# Fitting a nanobody to a Bacillaceae PRD domain-containing protein

The surface this nanobody covers is mostly helical, with a few loop residues, and mixes nonpolar side chains with polar and charged ones. It belongs to a PRD domain-containing protein from Bacillaceae.

Target sequence: MKYENLLNQYKSLWQNRQLITDENTPEQVLKMTIQRELLDENAHPRVRKSLYEKFYQAIKRINESTLVAEDKEELISIHIFLMEQLRK

Starting nanobody: QVQLVESGGGLVQPGGSLRLSCAASGSSISDLDVGWYRQAPGEQRESVASMEHNGRTRYADSVKGRFTISRDNAKNTVALQMNSLKPEDTAVYYCHAFAVIGRRGSLYWGQGTQVTVSS

Here is the predicted structure of the unmutated complex.
């Protein structure tokens, strides 16, 4: 399944991610995890990085990774989607 | 909140066709990642088809070439055209959407519509 594969590849690049609930679909887990990362929700509120800095760091990491081009493009597309929704 | 309502399910013979429709309210479908999942008795829900907000589509291998997802932004609907139906396509089909509302992303589900493929 495509999202299961994308989630595994995302985890290979964000190796410090601890929790993925077994009761959510892979699509939901992937999108919610990316959202949490973009909002820097694992950091204390007073020291959170901006949405734009997190987005830049994420895109750079994906682009510089060894993932195949289709998977890079899919992960980047999801980040752009979430960025557009979150910056509103 | 986002509400999703499916229609178009029913009983059909093998080789037949059905068109499912999902009406969305509470958000513009053009801002959403949308799609269809299905669940047969005793099994986990599986993704059937999805369409990202940018128009990119994805299909499960088991339905490629037979099913087509589409959306109509003016009517705020998502459709699933199902052709060459097989008994193994029998399931409850759910419309779903991922939406970010108030800086919080959630997956929304319809109530489901039954598709039964039987001679």
């Amino acid at each position: 399944m495509k999202y299961e594969n994308l989630l595994n590849q995302y985890k290979s690049l964000w190796q410090n991610r601890q929790l993925i609930t077994d009761e959510n679909t892979p699509e939901q887990v992937l999108k919610m995890t990316i959202q949490r990362e973009l909002l820097d929700e694992n950091a204390h509120p007073r020291v959170r990085k901006s949405l734009y800095e997190k987005f830049y760091q994420a895109i750079k990491r994906i682009n510089e990774s060894t993932l195949v081009a289709e998977d890079k493009e899919e992960l980047i597309s999801i980040h752009i989607f979430l960025m557009e929704q979150l910056r509103k | 909140q986002v509400q999703l309502v499916e229609s178009g399910g029913g009983l059909v013979q093998p080789g037949g066709s059905l068109r499912l429709s999902c009406a969305a309210s509470g958000s513009s479908i053009s801002d959403l990642d949308v799609g269809w999942y299905r669940q047969a008795p005793g099994e986990q829900r599986e993704s059937v088809a999805s369409m990202e907000h940018n128009g990119r589509t994805r299909y499960a291998d088991s339905v490629k070439g037979r099913f087509t997802i589409s959306r109509d932004n003016a009517k705020n609907t998502v459709a699933l055209q199902m052709n060459s139906l097989k008994p193994e396509d029998t399931a409850v089909y759910y419309c779903h959407a991922f939406a970010v509302i108030g800086r919080r992303g959630s997956l929304y589900w319809g109530q489901g519509t039954q598709v039964t493929v039987s001679s």

All structures and effects on binding come from computational prediction, not from measurement. Residues are numbered sequentially along each chain, without an antibody numbering scheme. Each candidate adds a mutation to the parent sequence, the best design so far, and replaces it only if predicted to bind better. The starting nanobody has no reliably modelled position on the target.

## H53Y

Does H53Y leave predicted binding unchanged? Yes, roughly. Tyrosine offers CDR2 a larger ring than histidine, but neither version docks convincingly, so there are no contacts to compare.

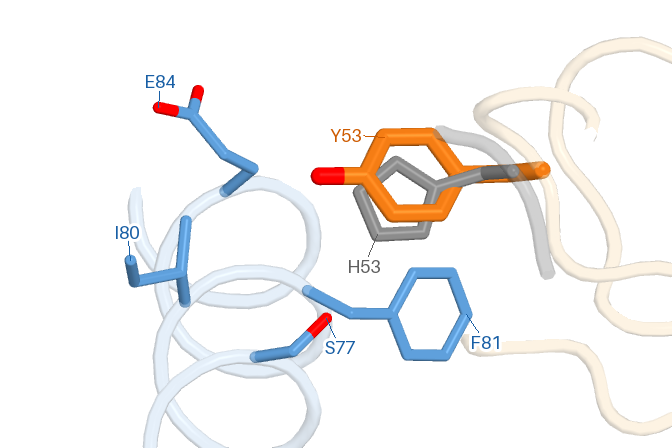
H53Y near target S77, I80, F81 and E84, with the old side chain in gray, the new one in orange and target residues in blue. Only one of the repeated predictions is pictured each time, with dashes for its possible hydrogen bonds; the text follows the consensus of the predictions, so the two can differ.

## D33E

Does the D33E variant lose affinity for the target? No, predicted affinity is about the same. This CDR1 side chain grows by a methylene and keeps its charge, and the binder's placement remains uncertain.

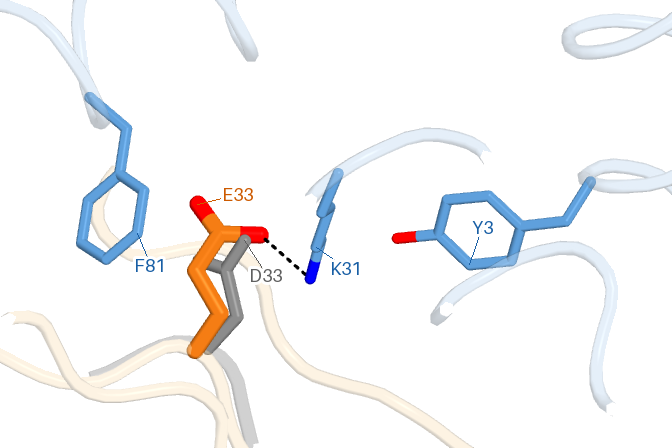
D33E with target Y3, K31 and F81.

## F98E

Is binding enhanced by F98E? No, it is predicted to diminish. An acid replaces an aromatic ring in CDR3. Losing nonpolar surface may matter, but there is no dependable pose to confirm that.

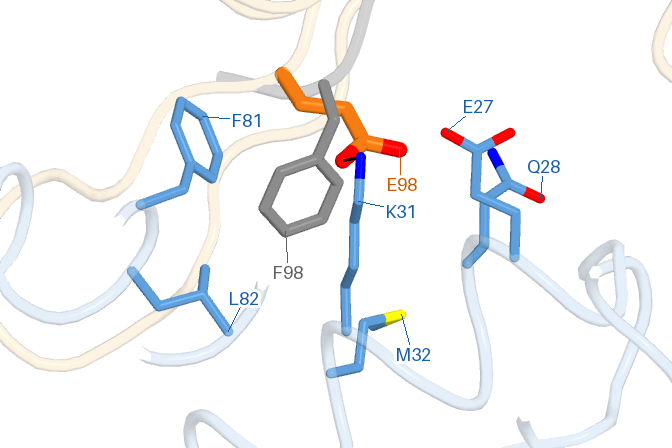
F98E among target E27, Q28, K31, M32, F81 and L82.

## F98L

Would you expect F98L to destabilise the complex? Yes, the modelled complex is less stable. Leucine is nonpolar yet also falls short, which suggests that the ring's size or shape matters. The pose is still unresolved.

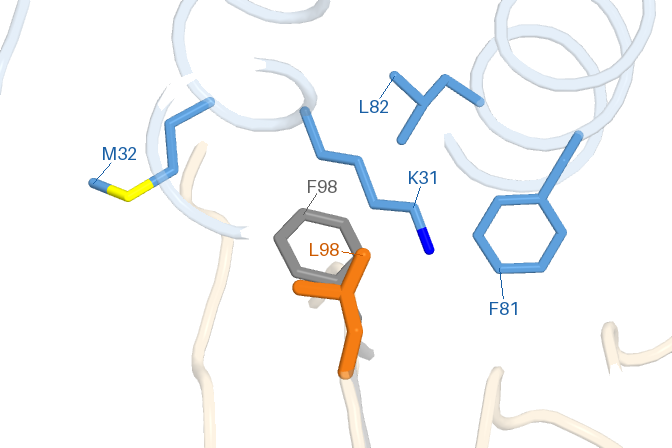
F98L with target K31, M32, F81 and L82.

## D33I

Does D33I leave binding unchanged? Yes, the prediction hardly moves. A branched hydrocarbon replaces the CDR1 acid, but with neither design settling on the target, this says little about the position's needs.

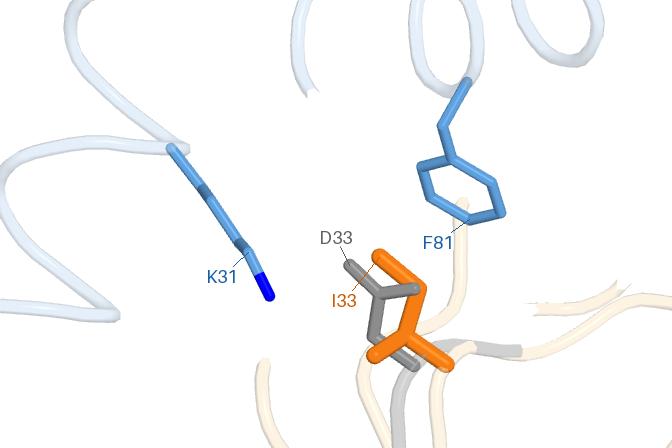
D33I beside target K31 and F81.

## R103E

Does the R103E variant lose affinity? Yes, predicted affinity falls. The mutation reverses a CDR3 charge and removes arginine's hydrogen-bond donors, though no trustworthy contacts are available to explain the loss.

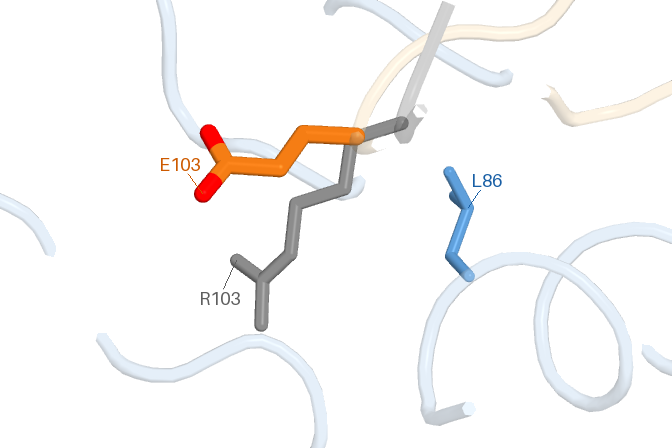
R103E near target L86.

## V100F

Is binding enhanced by V100F? Yes, the predicted gain is large. With valine at this CDR3 position the binder has no dependable pose. With phenylalanine it docks, and the ring lies against target F81, L82, Q85 and L86. The larger side chain probably reaches across this mostly nonpolar patch and anchors the loop. V100F becomes the parent sequence.

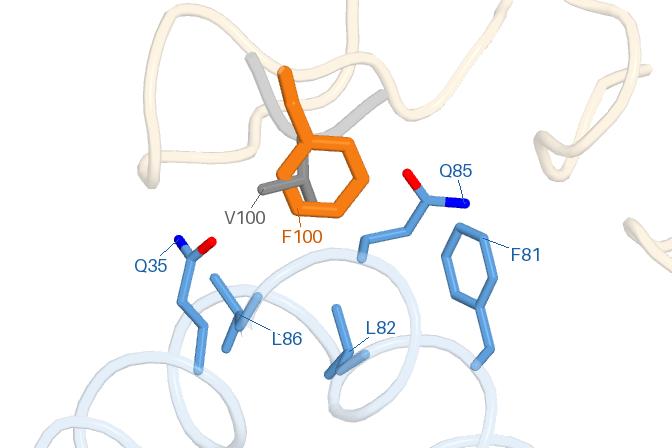
V100F with target Q35, F81, L82, Q85 and L86.

## D33E in the V100F background

Would you expect D33E to destabilise this complex? Yes, it is predicted to do so. Binder D33 forms a salt bridge with target K31 and rests against F81. Glutamate keeps both contacts but brings its charge close to target E27. Binder D31 also loses a hydrogen bond to target Q85, and binder F100 leaves target L82. The extra length seems to fit poorly, a cost that was not apparent before the binder docked.

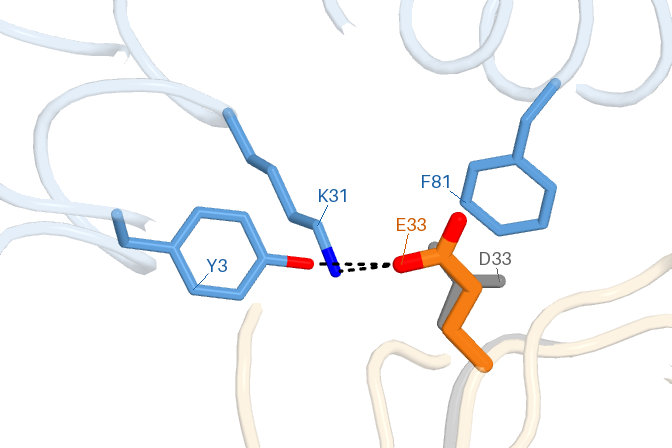
D33E in the V100F background, with target Y3, K31 and F81.

## R58Y

Does R58Y leave predicted binding unchanged? Yes, essentially. In CDR2, R58 pairs with target E74 but also lies against the similarly charged target K2. Tyrosine keeps the packing on K2 and sheds both the attraction and the repulsion. Elsewhere, binder Y37 meets target T25, binder E52 is relieved of a like-charge approach to E74, and binder D31 loses a hydrogen bond to Q85. These changes plausibly cancel, and R58 stays.

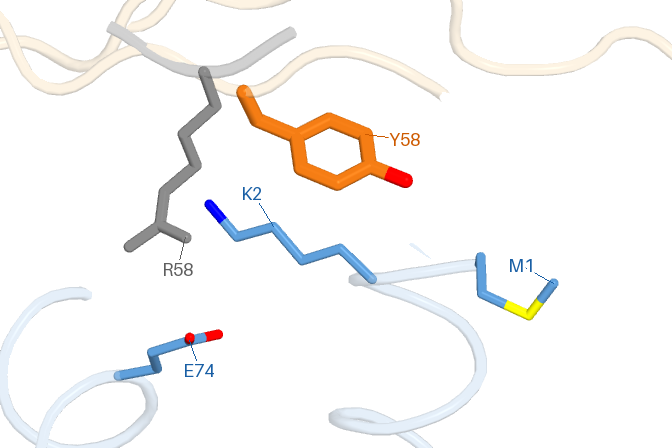
R58Y with target M1, K2 and E74.

## G105Y

Does the G105Y variant lose affinity? Yes, the model predicts a loss. The backbone of CDR3 G105 hydrogen-bonds to target Q35. Tyrosine preserves that bond and adds packing on F81 and L82. However, binder D31 loses its hydrogen bonds to target Q85 and its salt bridge to K88, while binder D33 nears target E27. Despite other new contacts, accommodating the ring appears to cost CDR1 too much.

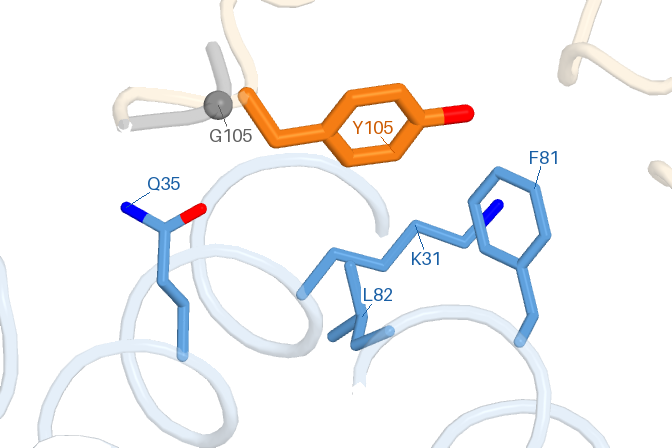
G105Y with target K31, Q35, F81 and L82.

## L107R

Is binding enhanced by L107R? No, predicted binding drops sharply. CDR3 L107 packs against target Q28, whereas arginine hydrogen-bonds to N24 and Q28, and the binder shifts. Binder D31 gives up its hydrogen bonds to target Q85, and binder D33 leaves F81 and approaches E27. The new polar contacts seem a poor exchange for the original seating.

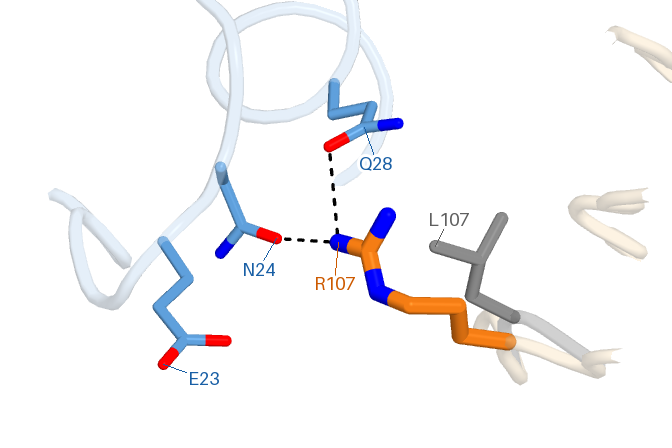
L107R with target E23, N24 and Q28, the parent binder superimposed on the candidate's pose.

## R103T

Would you expect R103T to destabilise the complex? Yes, computed stability declines. Binder R103 donates a hydrogen bond to the backbone of target L86, which the much shorter threonine only grazes. Binder D31 also loses its backbone bond to target Q85, and binder D33 nears E27. Arginine's reach is probably what threonine lacks.

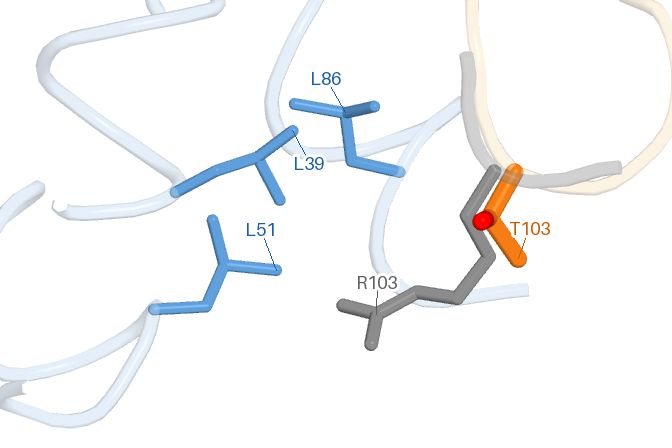
R103T with target L39, L51 and L86.

## R103F

Does R103F leave binding unchanged? No, predicted binding falls steeply, and the candidate no longer docks reliably. Phenylalanine has bulk but cannot donate the hydrogen bond to the L86 backbone. Together with glutamate and threonine, it suggests that this position needs a long hydrogen-bond donor.

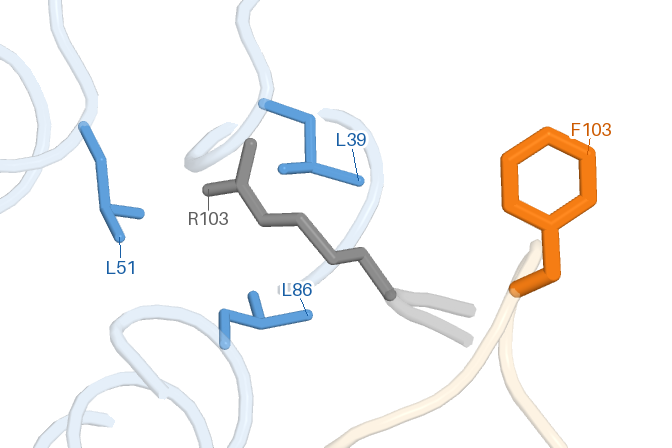
R103F superimposed on the parent's pose, with target L39, L51 and L86.

## R104F

Does the R104F variant lose affinity? Yes, it is predicted to bind more weakly. CDR3 R104 forms a salt bridge with target E41, while phenylalanine only brushes Q35, L39 and E41. Binder F100 also loses contact with target L86, and binder D33 nears E27. Such light contact apparently cannot replace the charge pair.

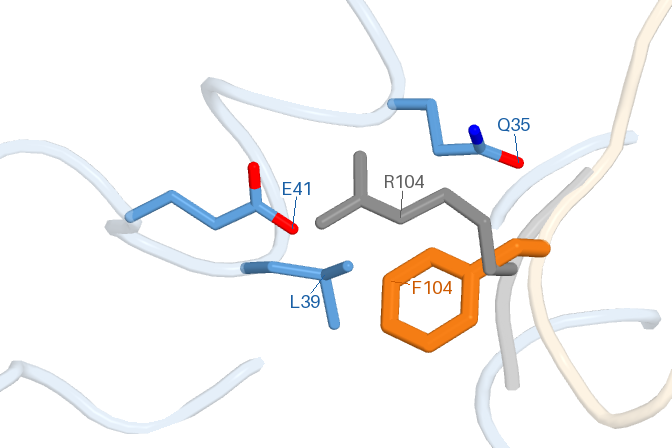
R104F with target Q35, L39 and E41.

## H53Y in the V100F background

Is binding enhanced by H53Y here? Yes, predicted binding improves. Histidine packs on target F81, and tyrosine extends that contact to I80, although binder F100 loses its own contact with F81. The larger ring likely covers this nonpolar stretch of helix better, an advantage that shows only once the binder is anchored. The parent sequence is now V100F+H53Y.

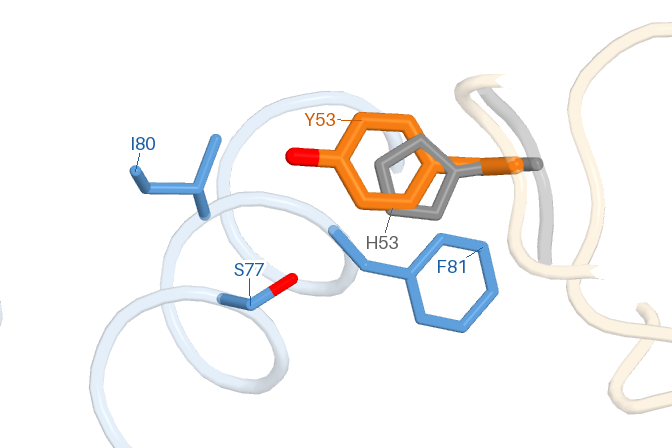
H53Y in the V100F background, with target S77, I80 and F81.

## L107V

Would you expect L107V to destabilise the complex? Yes, the predicted loss is severe, and no dependable pose remains. Valine is nonpolar like leucine, but shorter and branched next to the backbone. It may be unable to reach target Q28 as leucine does.

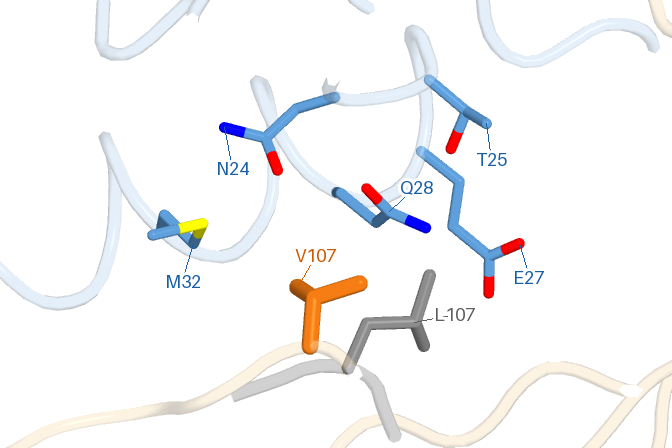
L107V with target N24, T25, E27, Q28 and M32.

## L107M

Does L107M leave binding unchanged? No, predicted binding goes up. Leucine rests on target Q28, and methionine rests on both E27 and Q28. Binder F100 regains target F81, and binder R103 adds a hydrogen bond to the backbone of K88. Methionine probably supplies the reach that valine lacks without arginine's charge. The parent sequence becomes V100F+H53Y+L107M.

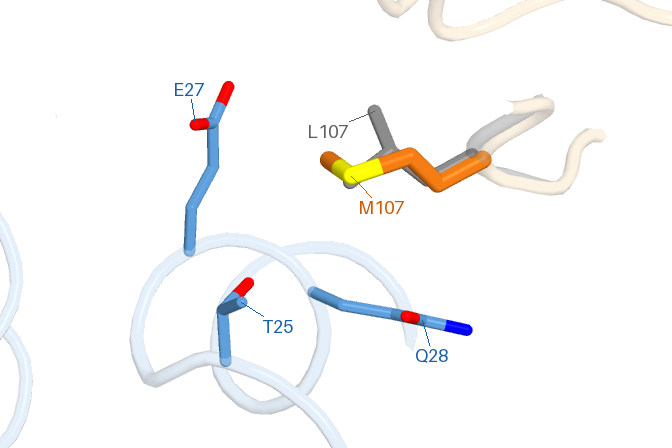
L107M with target T25, E27 and Q28.

## D33L

Does the D33L variant lose affinity? Yes, predicted affinity drops heavily. Leucine packs on target K31 and F81 but cannot make aspartate's salt bridge to K31. Binder R103 also loses its bond to the target K88 backbone. Read alongside D33E, this suggests that the docked binder needs both a negative charge and a short side chain here.

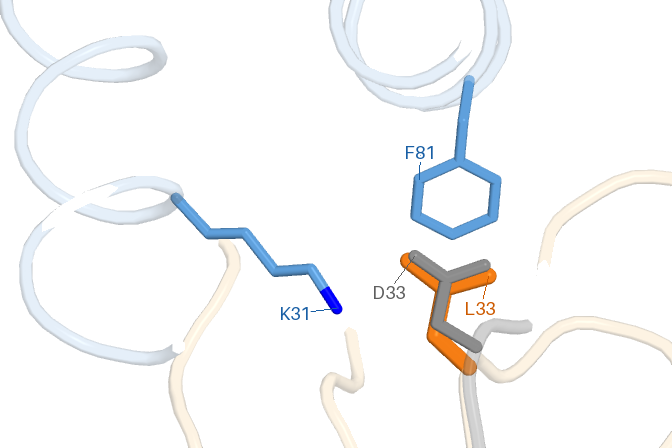
D33L beside target K31 and F81.

## R104L

Is binding enhanced by R104L? No, it is predicted to be far weaker, and the binder's placement becomes uncertain. Like phenylalanine, leucine cannot pair with target E41, which supports the inference that this salt bridge helps hold CDR3 in place.

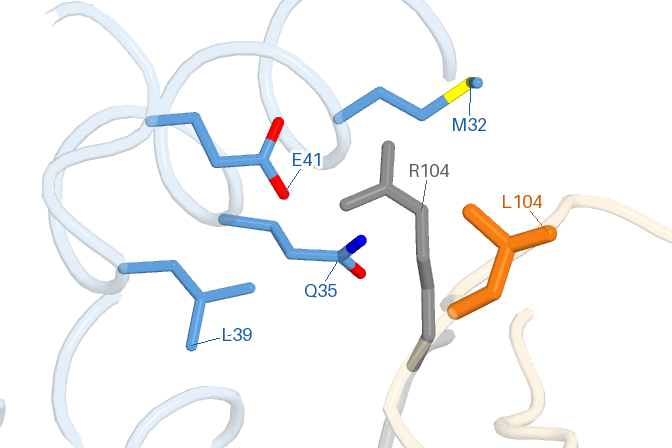
R104L with target M32, Q35, L39 and E41.

## V100F+H53Y+L107M

The best design overall carries V100F+H53Y+L107M. It is predicted to bind far better than the starting nanobody, with moderate confidence in the modelled interface.

Final sequence: QVQLVESGGGLVQPGGSLRLSCAASGSSISDLDVGWYRQAPGEQRESVASMEYNGRTRYADSVKGRFTISRDNAKNTVALQMNSLKPEDTAVYYCHAFAFIGRRGSMYWGQGTQVTVSS

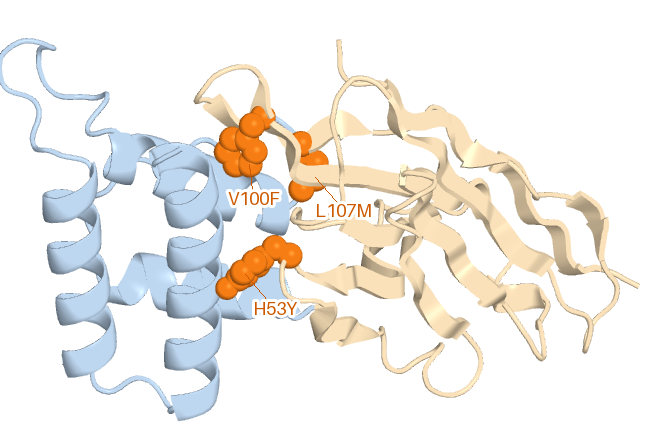
The final complex, with the target in pale blue, the binder in pale orange and the mutated side chains as orange spheres.

The predictions favor aromatic cover for the target patch formed by F81, L82, Q85 and L86. Binder F100 spans it, F98 links F81 and L82 to K31 and M32, and Y53 rests on F81, though its contact with I80 is absent from the final model. Against target E27 and Q28, they favor a flexible, uncharged side chain with good reach, such as methionine at binder position 107.

Around this core, the predictions favor keeping the polar partners: binder D33 for target K31, R104 for E41, and R103 for the backbone of L86 and K88. Binder D31 is never mutated, but several weaker candidates lose some of its bonds to target Q85 and K88. Position 58 tolerates either arginine or tyrosine.

The changes to avoid, on these predictions, are replacing the F98 ring, trading the charges at binder positions 33, 103 and 104 for nonpolar groups, lengthening the acid at 33 near target E27, adding a bulky ring at 105, and placing a short or charged side chain at 107.